Interviewer: How does a small protein grip a surface where greasy side chains lie among charged groups and exposed backbone? The target is an aldehyde-activating protein from Alphaproteobacteria, possibly one domain of it, and the partner is a 93-residue minibinder.

Target sequence: MTVLQGSCLCGAVEFEFATEELDVTACHCGQCRRWSGHYWAAFSGPREGLSFTGGEDKVGWFKSSDLARRGFCRECGSALFWHGEGIEAYKDRISVGAGAIKGAPPLQLTQHIFVDDKGCYYEIADGLPQKDA

Starting binder: GPEIGSEEFIEEMGRRLRHDVLEMFPPVPPITDPEDYEEFMRRVKRIARRLFEENFKKAGGSVEEAYERAKKELIKEVQKLLIELHERARRRQ

Computed backbone of the complex, before any changes:
């Protein structure tokens, strides 16, 4: 179990995230690219592993579909969380943006998903596994 | 382009359907077992095509109505499949 420290850009939202899963996935889908400004690189773990050390009331939640919501900082707009609240297999899990983690965390990008929706403005050249969806 | 109702049309609509539904699930934690991932994708592909084709036959010529009905049904099927695969993976532990 690794405990990571994270925040939004402005510091209004601060949190800890306890997880054993340190592999980062880059999601190239249209929702992720439009929401975060590029593919969204995230990792996940039990929702109970997320705890706020400041500014929980500053987190805005946008229902991106009937099944999921995206957490962002209402002060600075940082894209922080994805929660599949309507998906039974994932309602007790949460995804956290790898870029929100402070310091030099032991996170590593290991795969790309939804590459069928990859933006036209970049190439994927890291040799990592790519999944169409 | 593919003629409405042709095999190519049904296949393309199935592809669009599964794309739109699966996008509602990102970023889905990866299905870490490669065989489970391949099974998931194979079954979603087959179910999406079947659901669109069935609803297209029922819809009386409205592609949009057929698509929206099939989409609602596919969302339910994907959730069932994810539960099944999650439970199977847990039993391996």
């Amino acid at each position: 179990m690794t405990v990571l420290q994270g925040s939004c850009l402005c510091g209004a939202v601060e949190f800890e995230f306890a997880t054993e899963e340190l592999d980062v996935t880059a999601c190239h889908c249209g929702q992720c690219r439009r929401w975060s400004g590029h593919y969204w690189a995230a990792f996940s773990g039990p929702r109970e592993g997320l705890s706020f050390t400041g500014g929980e009331d500053k987190v805005g939640w946008f229902k991106s579909s009937d099944l999921a919501r995206r957490g962002f900082c209402r002060e600075c707009g940082s894209a922080l969380f994805w929660h599949g609240e309507g998906i039974e297999a994932y309602k007790d899990r949460i995804s956290v943006g790898a870029g929100a983690i402070k310091g030099a965390p032991p996170l590593q990008l290991t795969q790309h998903i939804f590459v069928d929706d990859k933006g036209c403005y970049y190439e994927i050249a890291d040799g990592l596994p790519q999944k169409d969806a | 382009g593919p003629e409405i109702g042709s095999e190519e049309f049904i296949e393309e609509m199935g592809r669009r359907l599964r794309h739109d539904v699966l996008e509602m699930f990102p970023p889905v934690p990866p299905i870490t077992d490669p065989e489970d991932y391949e099974e998931f994708m194979r079954r979603v592909k087959r179910i999406a095509r079947r659901l669109f084709e069935e609803n297209f036959k029922k819809a009386g010529g409205s592609v949009e109505e057929a698509y929206e009905r099939a989409k609602k049904e596919l969302i339910k099927e994907v959730q069932k499949l994810l539960i099944e695969l999650h439970e199977r993976a847990r039993r391996r532990q």

Designer: The binder has to cover nonpolar surface while keeping buried polar groups satisfied. It starts by presenting its first helix, the following loop, its third helix and a tyrosine on its second helix. All structures and binding effects here are computed estimates, untested by experiment.

Interviewer: Each mutant is built on the incumbent, the best design so far. What does p.Glu23Thr do in the binder's first helix?

Designer: Predicted binding is essentially unchanged, so the incumbent stays. Glu23 lies against target Cys29, Gln31 and Phe114 and hydrogen-bonds to the backbone of Gly30 and Gln31, but it also sits near the negative Asp117. Threonine keeps only Phe114, while binder Tyr37 picks up packing on target Ala133. Relief from charge repulsion may offset the lost bonds.

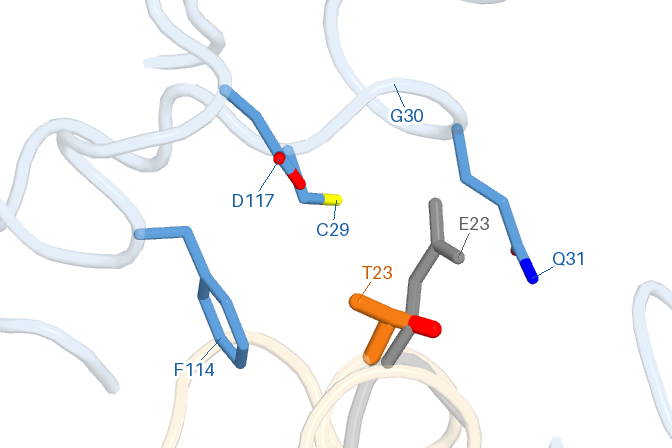
The p.Glu23Thr site with target Cys29, Gly30, Gln31, Phe114 and Asp117, showing the old side chain in gray, the new in orange and target residues in blue. Each close-up shows one of several predicted models, with close polar atoms joined by dashes; some don't hold up in repeat predictions, and the text doesn't count them.

Interviewer: And p.Leu22Ile with p.Gln79Phe?

Designer: That mutant is a far poorer predicted binder. Leu22, in the first helix, rests on target Phe114, and Gln79, in the third, on target Ile87. The mutant cannot be placed reliably, so its contacts are unknown. Isoleucine branches closer to the backbone and phenylalanine swaps an amide for a bulky ring; either could spoil the fit.

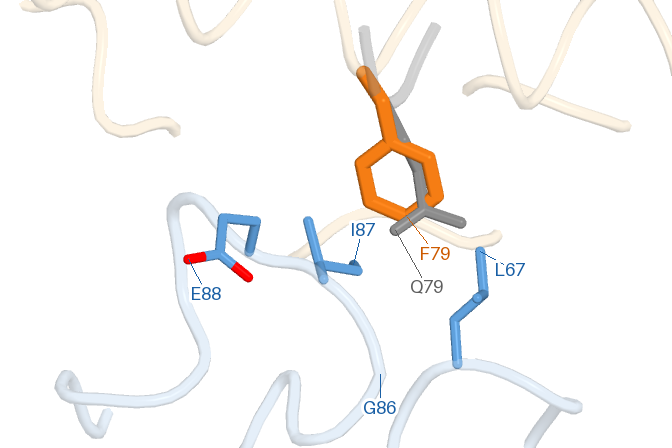
The p.Gln79Phe site with target Leu67, Gly86, Ile87 and Glu88.

Interviewer: What about p.His19Val, in the first helix?

Designer: It is predicted to destabilize the complex. His19 touches target Asp117 and hydrogen-bonds to it. No dependable arrangement emerges with valine, whose side chain cannot donate a hydrogen bond and probably makes a poor neighbor for a carboxylate.

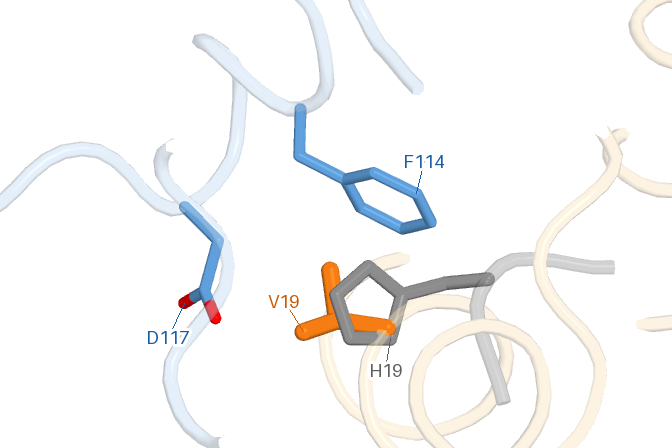
The p.His19Val site with target Phe114 and Asp117.

Interviewer: Suppose p.Leu22Lys comes with p.Pro29Arg.

Designer: The result is a poorer predicted binder, with an uncertain position on the target. Originally Leu22 meets target Phe114, and the binder's loop residue Pro29 meets target Tyr90. Both replacements put flexible, charged chains where hydrocarbon lay against a ring, which may be costly, though their effects cannot be separated.

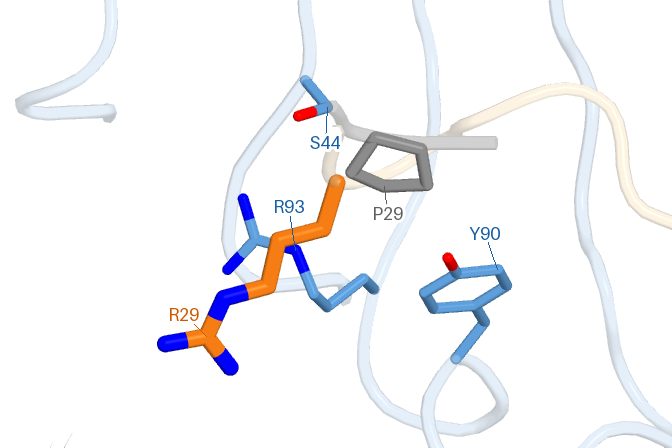
The p.Pro29Arg site with target Ser44, Tyr90 and Arg93.

Interviewer: How does p.Phe25Asp fare alongside p.Leu82Tyr?

Designer: Together they are predicted to destabilize the complex severely. Phe25, at the end of the first helix, covers target Leu67 and Ile87, while Leu82 in the third helix touches target Tyr90. The new geometry is unresolved. Burying aspartate against hydrocarbon would strip its water without compensation, but the larger tyrosine could also be responsible.

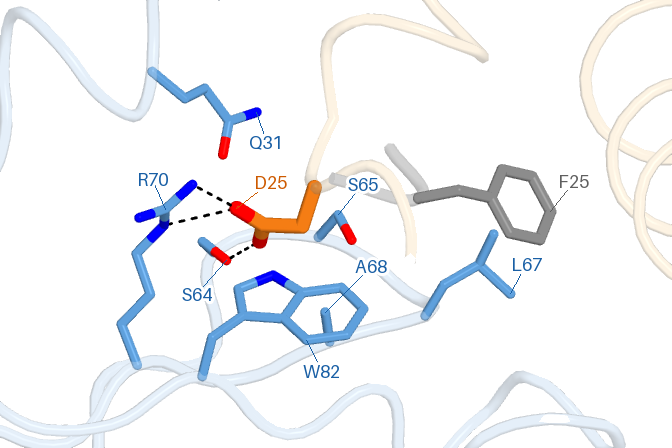
The p.Phe25Asp site with target Gln31, Leu67, Arg70 and Trp82 among its neighbors.

Interviewer: Take p.Ile75Tyr and p.Gln79Phe, both in the third helix.

Designer: This is a much poorer predicted binder. Ile75 and Gln79, a helical turn apart, contact target Leu67 and Ile87 respectively. Two rings may crowd that face of the helix, although without a trustworthy model of the pairing that remains an inference.

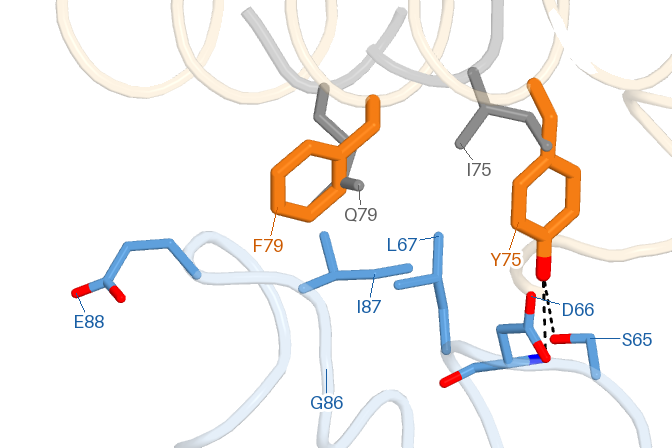
The p.Ile75Tyr and p.Gln79Phe sites with target Leu67, Gly86, Ile87 and Glu88.

Interviewer: Back at binder position 19, what of p.His19Asn?

Designer: It is predicted to destabilize the complex, and how it docks is unclear. Asparagine can donate hydrogen bonds, but it is shorter than histidine and has no ring. Taken with valine, this suggests that pairing with target Asp117 needs suitable reach and shape as well as polarity.

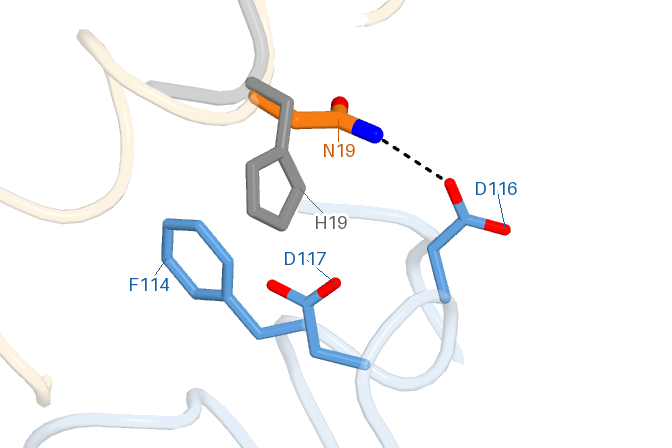
The p.His19Asn site with target Phe114, Asp116 and Asp117.

Interviewer: What happens with p.Ile75Asp alone?

Designer: The mutant is a poorer predicted binder. Isoleucine gives target Leu67 a hydrocarbon partner, whereas aspartate offers a charge that leucine cannot satisfy. That mismatch is a plausible cause, though the model settles on no credible placement.

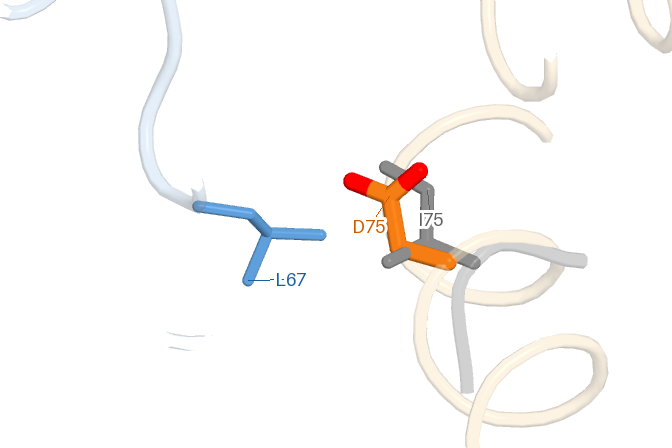
The p.Ile75Asp site with target Leu67.

Interviewer: And p.Pro27Ile combined with p.Ile75Val?

Designer: Predicted stability stays about level, and the incumbent is retained. In the binder's loop, Pro27 nestles against target Cys27, Trp40 and Trp82; isoleucine keeps those partners and adds Cys32. Binder Val75 still reaches target Leu67. Both sites seem to tolerate these aliphatic substitutes, although opposing effects could be canceling.

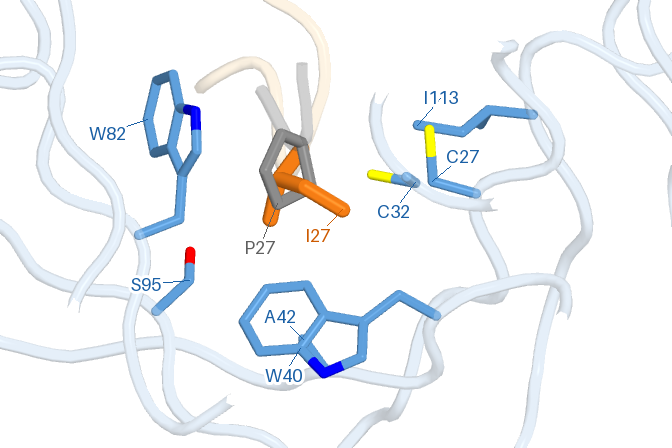
The p.Pro27Ile site with target Cys27, Cys32, Trp40 and Trp82 among its neighbors.

Interviewer: How about p.Leu22Asp?

Designer: That replacement is predicted to destabilize the complex, leaving the binder's orientation in doubt. Aspartate branches much as leucine does, but it presents charged oxygens in place of methyl groups. Since it comes alone, it is direct evidence that this position matters, probably as nonpolar cover for target Phe114.

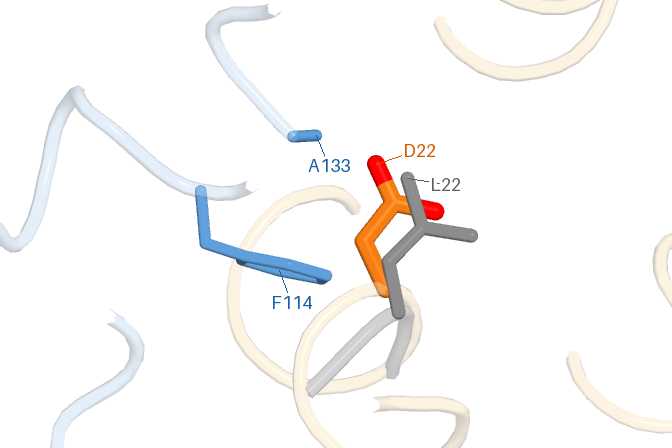
The p.Leu22Asp site with target Phe114 and Ala133.

Interviewer: What comes of p.Leu22Val with p.Tyr37Met?

Designer: A far poorer predicted binder, with no reliable bound structure. Valine is shorter than the leucine that reaches target Phe114. Tyr37, in the second helix, lies along target Lys131 and hydrogen-bonds to the backbone of Ala133, and methionine has neither its ring nor its hydroxyl. Both contacts may suffer.

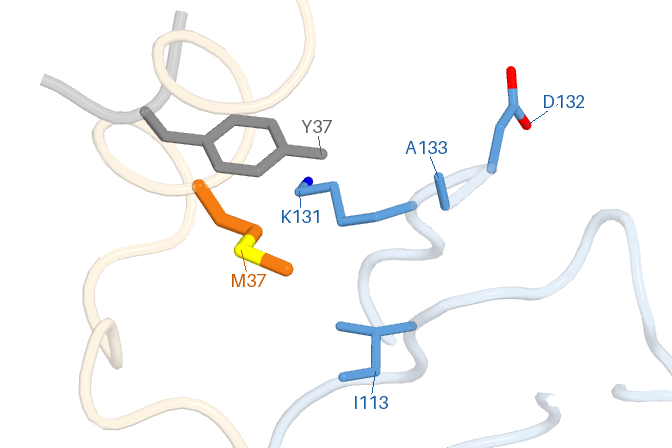
The p.Tyr37Met site with target Ile113, Lys131, Asp132 and Ala133.

Interviewer: What does p.Ile31Phe do in the binder's loop?

Designer: It is predicted to stabilize the complex, and this mutant becomes the incumbent. Ile31 only grazes target Lys131, and phenylalanine makes no persistent contact with the target, so the contacts do not explain the gain. The ring might help shape the binder's own loop.

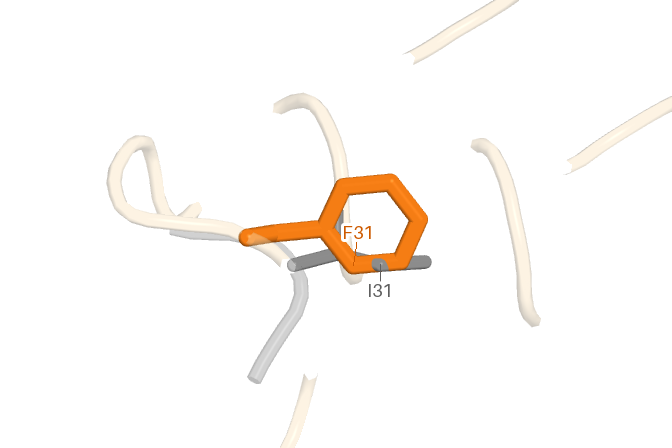
The p.Ile31Phe site, with no target residue near enough to be drawn.

Interviewer: With Phe31 carried forward, what about p.Gln79Met?

Designer: It gives a poorer predicted binder. In this incumbent, Gln79 both touches target Ile87 and hydrogen-bonds to the backbone of Glu88. Methionine gives up both and leans on target Leu67. The two side chains are similar in size, so the amide is probably what is missed.

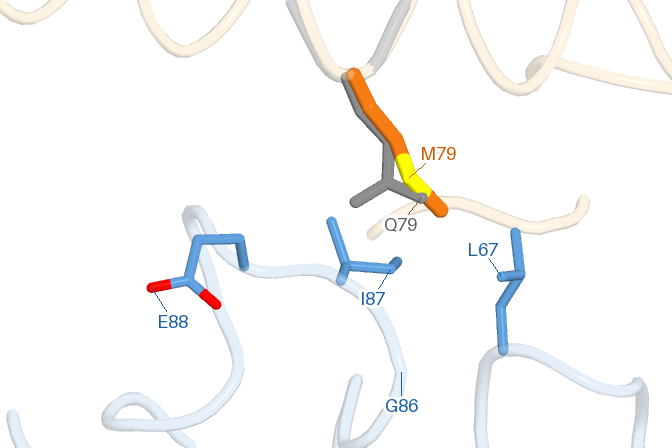
The p.Gln79Met site with target Leu67, Gly86, Ile87 and Glu88.

Interviewer: Consider p.Glu23Arg with p.Ile83Tyr.

Designer: The pair is predicted to destabilize the complex. Arg23 retains target Phe114 but loses glutamate's packing on Cys29 and Gln31 and its backbone hydrogen bonds. Tyr83, in the third helix, touches target Glu88 as isoleucine did. Binder Val28 gains target Ser44, but binder Met24 leaves Ser65, Ile75 leaves Leu67, and Gln79 loses its bond to Glu88. Threonine shed the same contacts at position 23 without a net penalty, so these wider losses may matter more.

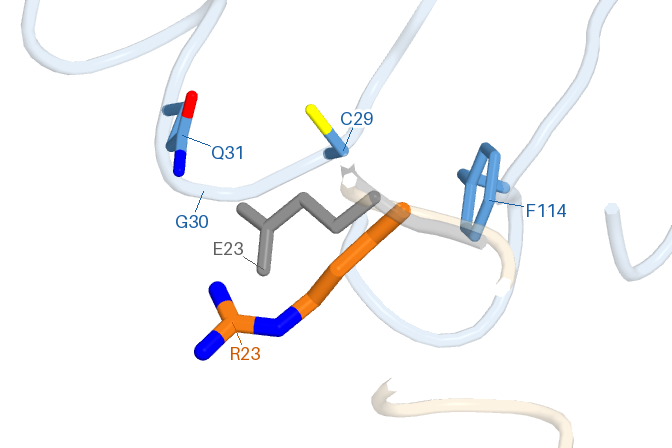
The p.Glu23Arg site with target Cys29, Gly30, Gln31 and Phe114.

Interviewer: And p.Tyr37Arg by itself?

Designer: That is a poorer predicted binder. Arginine preserves tyrosine's packing on target Lys131 and its hydrogen bond to the Ala133 backbone, but it brings a positive charge close to the lysine. Repulsion is the likely cost, even though the contacts survive.

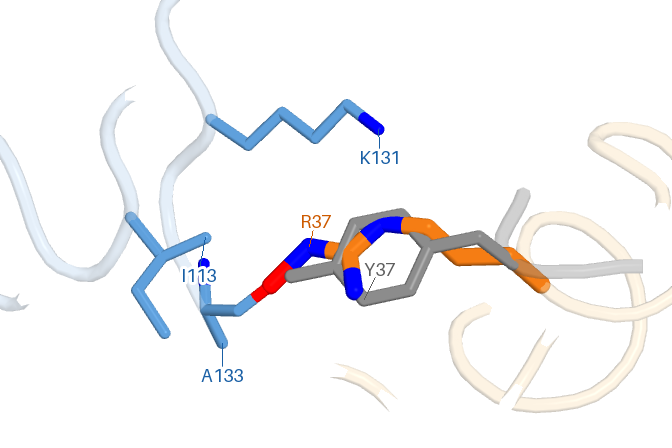
The p.Tyr37Arg site with target Ile113, Lys131 and Ala133.

Interviewer: What about p.Pro26Ala with p.Thr32Val, both in the binder's loop?

Designer: They are predicted to stabilize the complex greatly, making this the new incumbent. In the previous one, Pro26 rests on target Trp82 and Tyr90. Ala26 touches Phe114 instead and makes a backbone hydrogen bond to Trp82, a bond also seen in the starting design. Binder Phe25 now reaches Tyr90, and binder Val28 meets Trp82 and Tyr90, while Met24 loses target Ser65. Neither threonine nor valine at position 32 holds a steady target contact. Removing the proline ring may let the loop settle against the aromatics, but neither replacement appears alone, so the credit belongs to the pair.

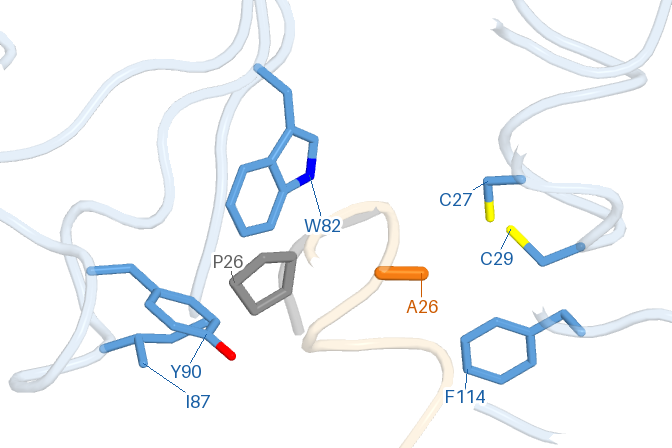
The p.Pro26Ala site with target Trp82, Tyr90 and Phe114 among its neighbors.

Interviewer: On that background, how do p.Glu23Phe and p.Gln79Ile fare?

Designer: The mutant is a poorer predicted binder. Phe23 keeps target Cys29 and Gln31, adds Phe114 and removes the charge near Asp117, but forfeits the bond to the Gln31 backbone. Gln79 had touched target Ile87 and bonded to the backbone of Gly86 and Glu88; isoleucine merely brushes Leu67, Gly86 and Glu88. Elsewhere, binder Pro29 gains target Ile113 and Leu82 gains Tyr90, while Ile83 loses Ala89. The added packing apparently cannot repay the lost hydrogen bonds.

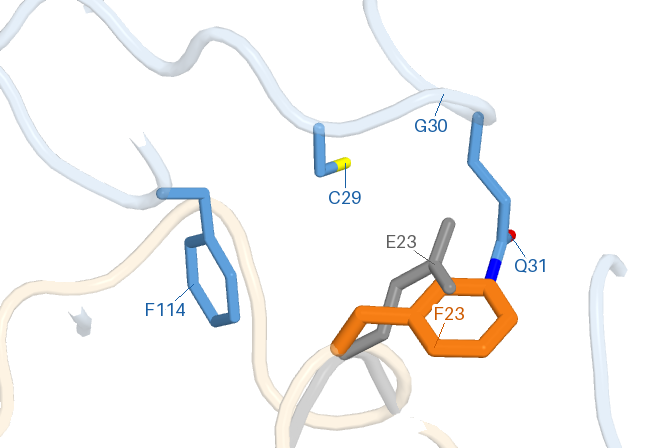
The p.Glu23Phe site with target Cys29, Gly30, Gln31 and Phe114.

Interviewer: And p.His19Asn together with p.Gln79Tyr?

Designer: That combination is predicted to destabilize the complex sharply. Asn19 bonds to target Asp116, abandoning histidine's hold on Asp117. Tyr79 lies against target Ile87 and Glu88 without glutamine's backbone bonds, and binder Ile75 and Ile83 lose target Leu67 and Ala89. Asparagine was already unfavorable alone, and the tyrosine may add to that by displacing the third helix.

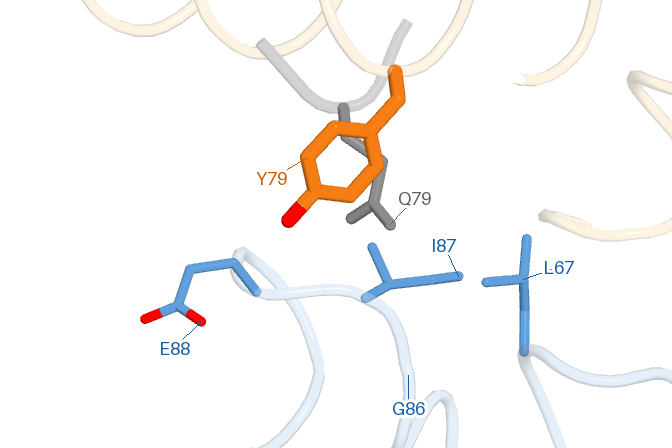
The p.Gln79Tyr site with target Leu67, Gly86, Ile87 and Glu88.

Interviewer: Which design is best overall?

Designer: The one carrying p.Pro26Ala, p.Ile31Phe and p.Thr32Val. It is a far better predicted binder than the start, and its interface is modeled with confidence.

Final binder: GPEIGSEEFIEEMGRRLRHDVLEMFAPVPPFVDPEDYEEFMRRVKRIARRLFEENFKKAGGSVEEAYERAKKELIKEVQKLLIELHERARRRQ

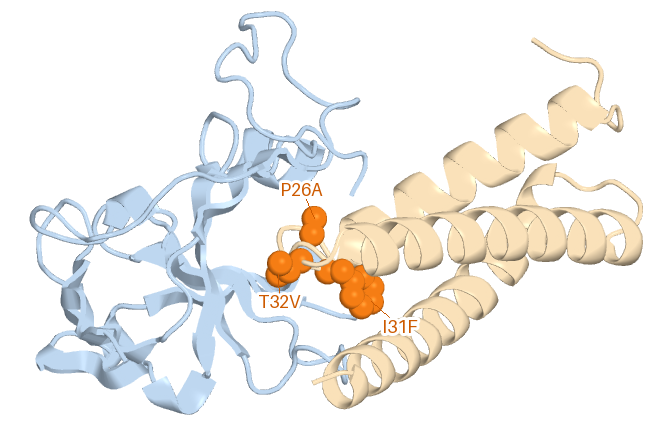
The whole final complex, with the target in pale blue, the binder in pale orange and side chains that differ from the start as orange spheres.

Interviewer: So what does this target want from a binder?

Designer: The predictions favor a nonpolar center flanked by well-placed hydrogen bonds. Binder Leu22 covers target Phe114, Phe25 spans Leu67, Ile87 and Tyr90, and a modest aliphatic residue at position 75 meets Leu67. The loop does best with Ala26, Phe31 and Val32 together, with binder Pro27 against target Trp40 and Trp82, and Val28 against Trp82 and Tyr90.

Around that center, they favor binder His19 for target Asp117, Gln79 for the backbone of Gly86 and Glu88, and a neutral Tyr37 beside Lys131. Binder position 23 accepts threonine as well as glutamate. They disfavor aspartate at binder positions 22 and 75, positive charge next to target Lys131, shorter substitutes for His19, and trading the amide of Gln79 for a greasy chain or a ring.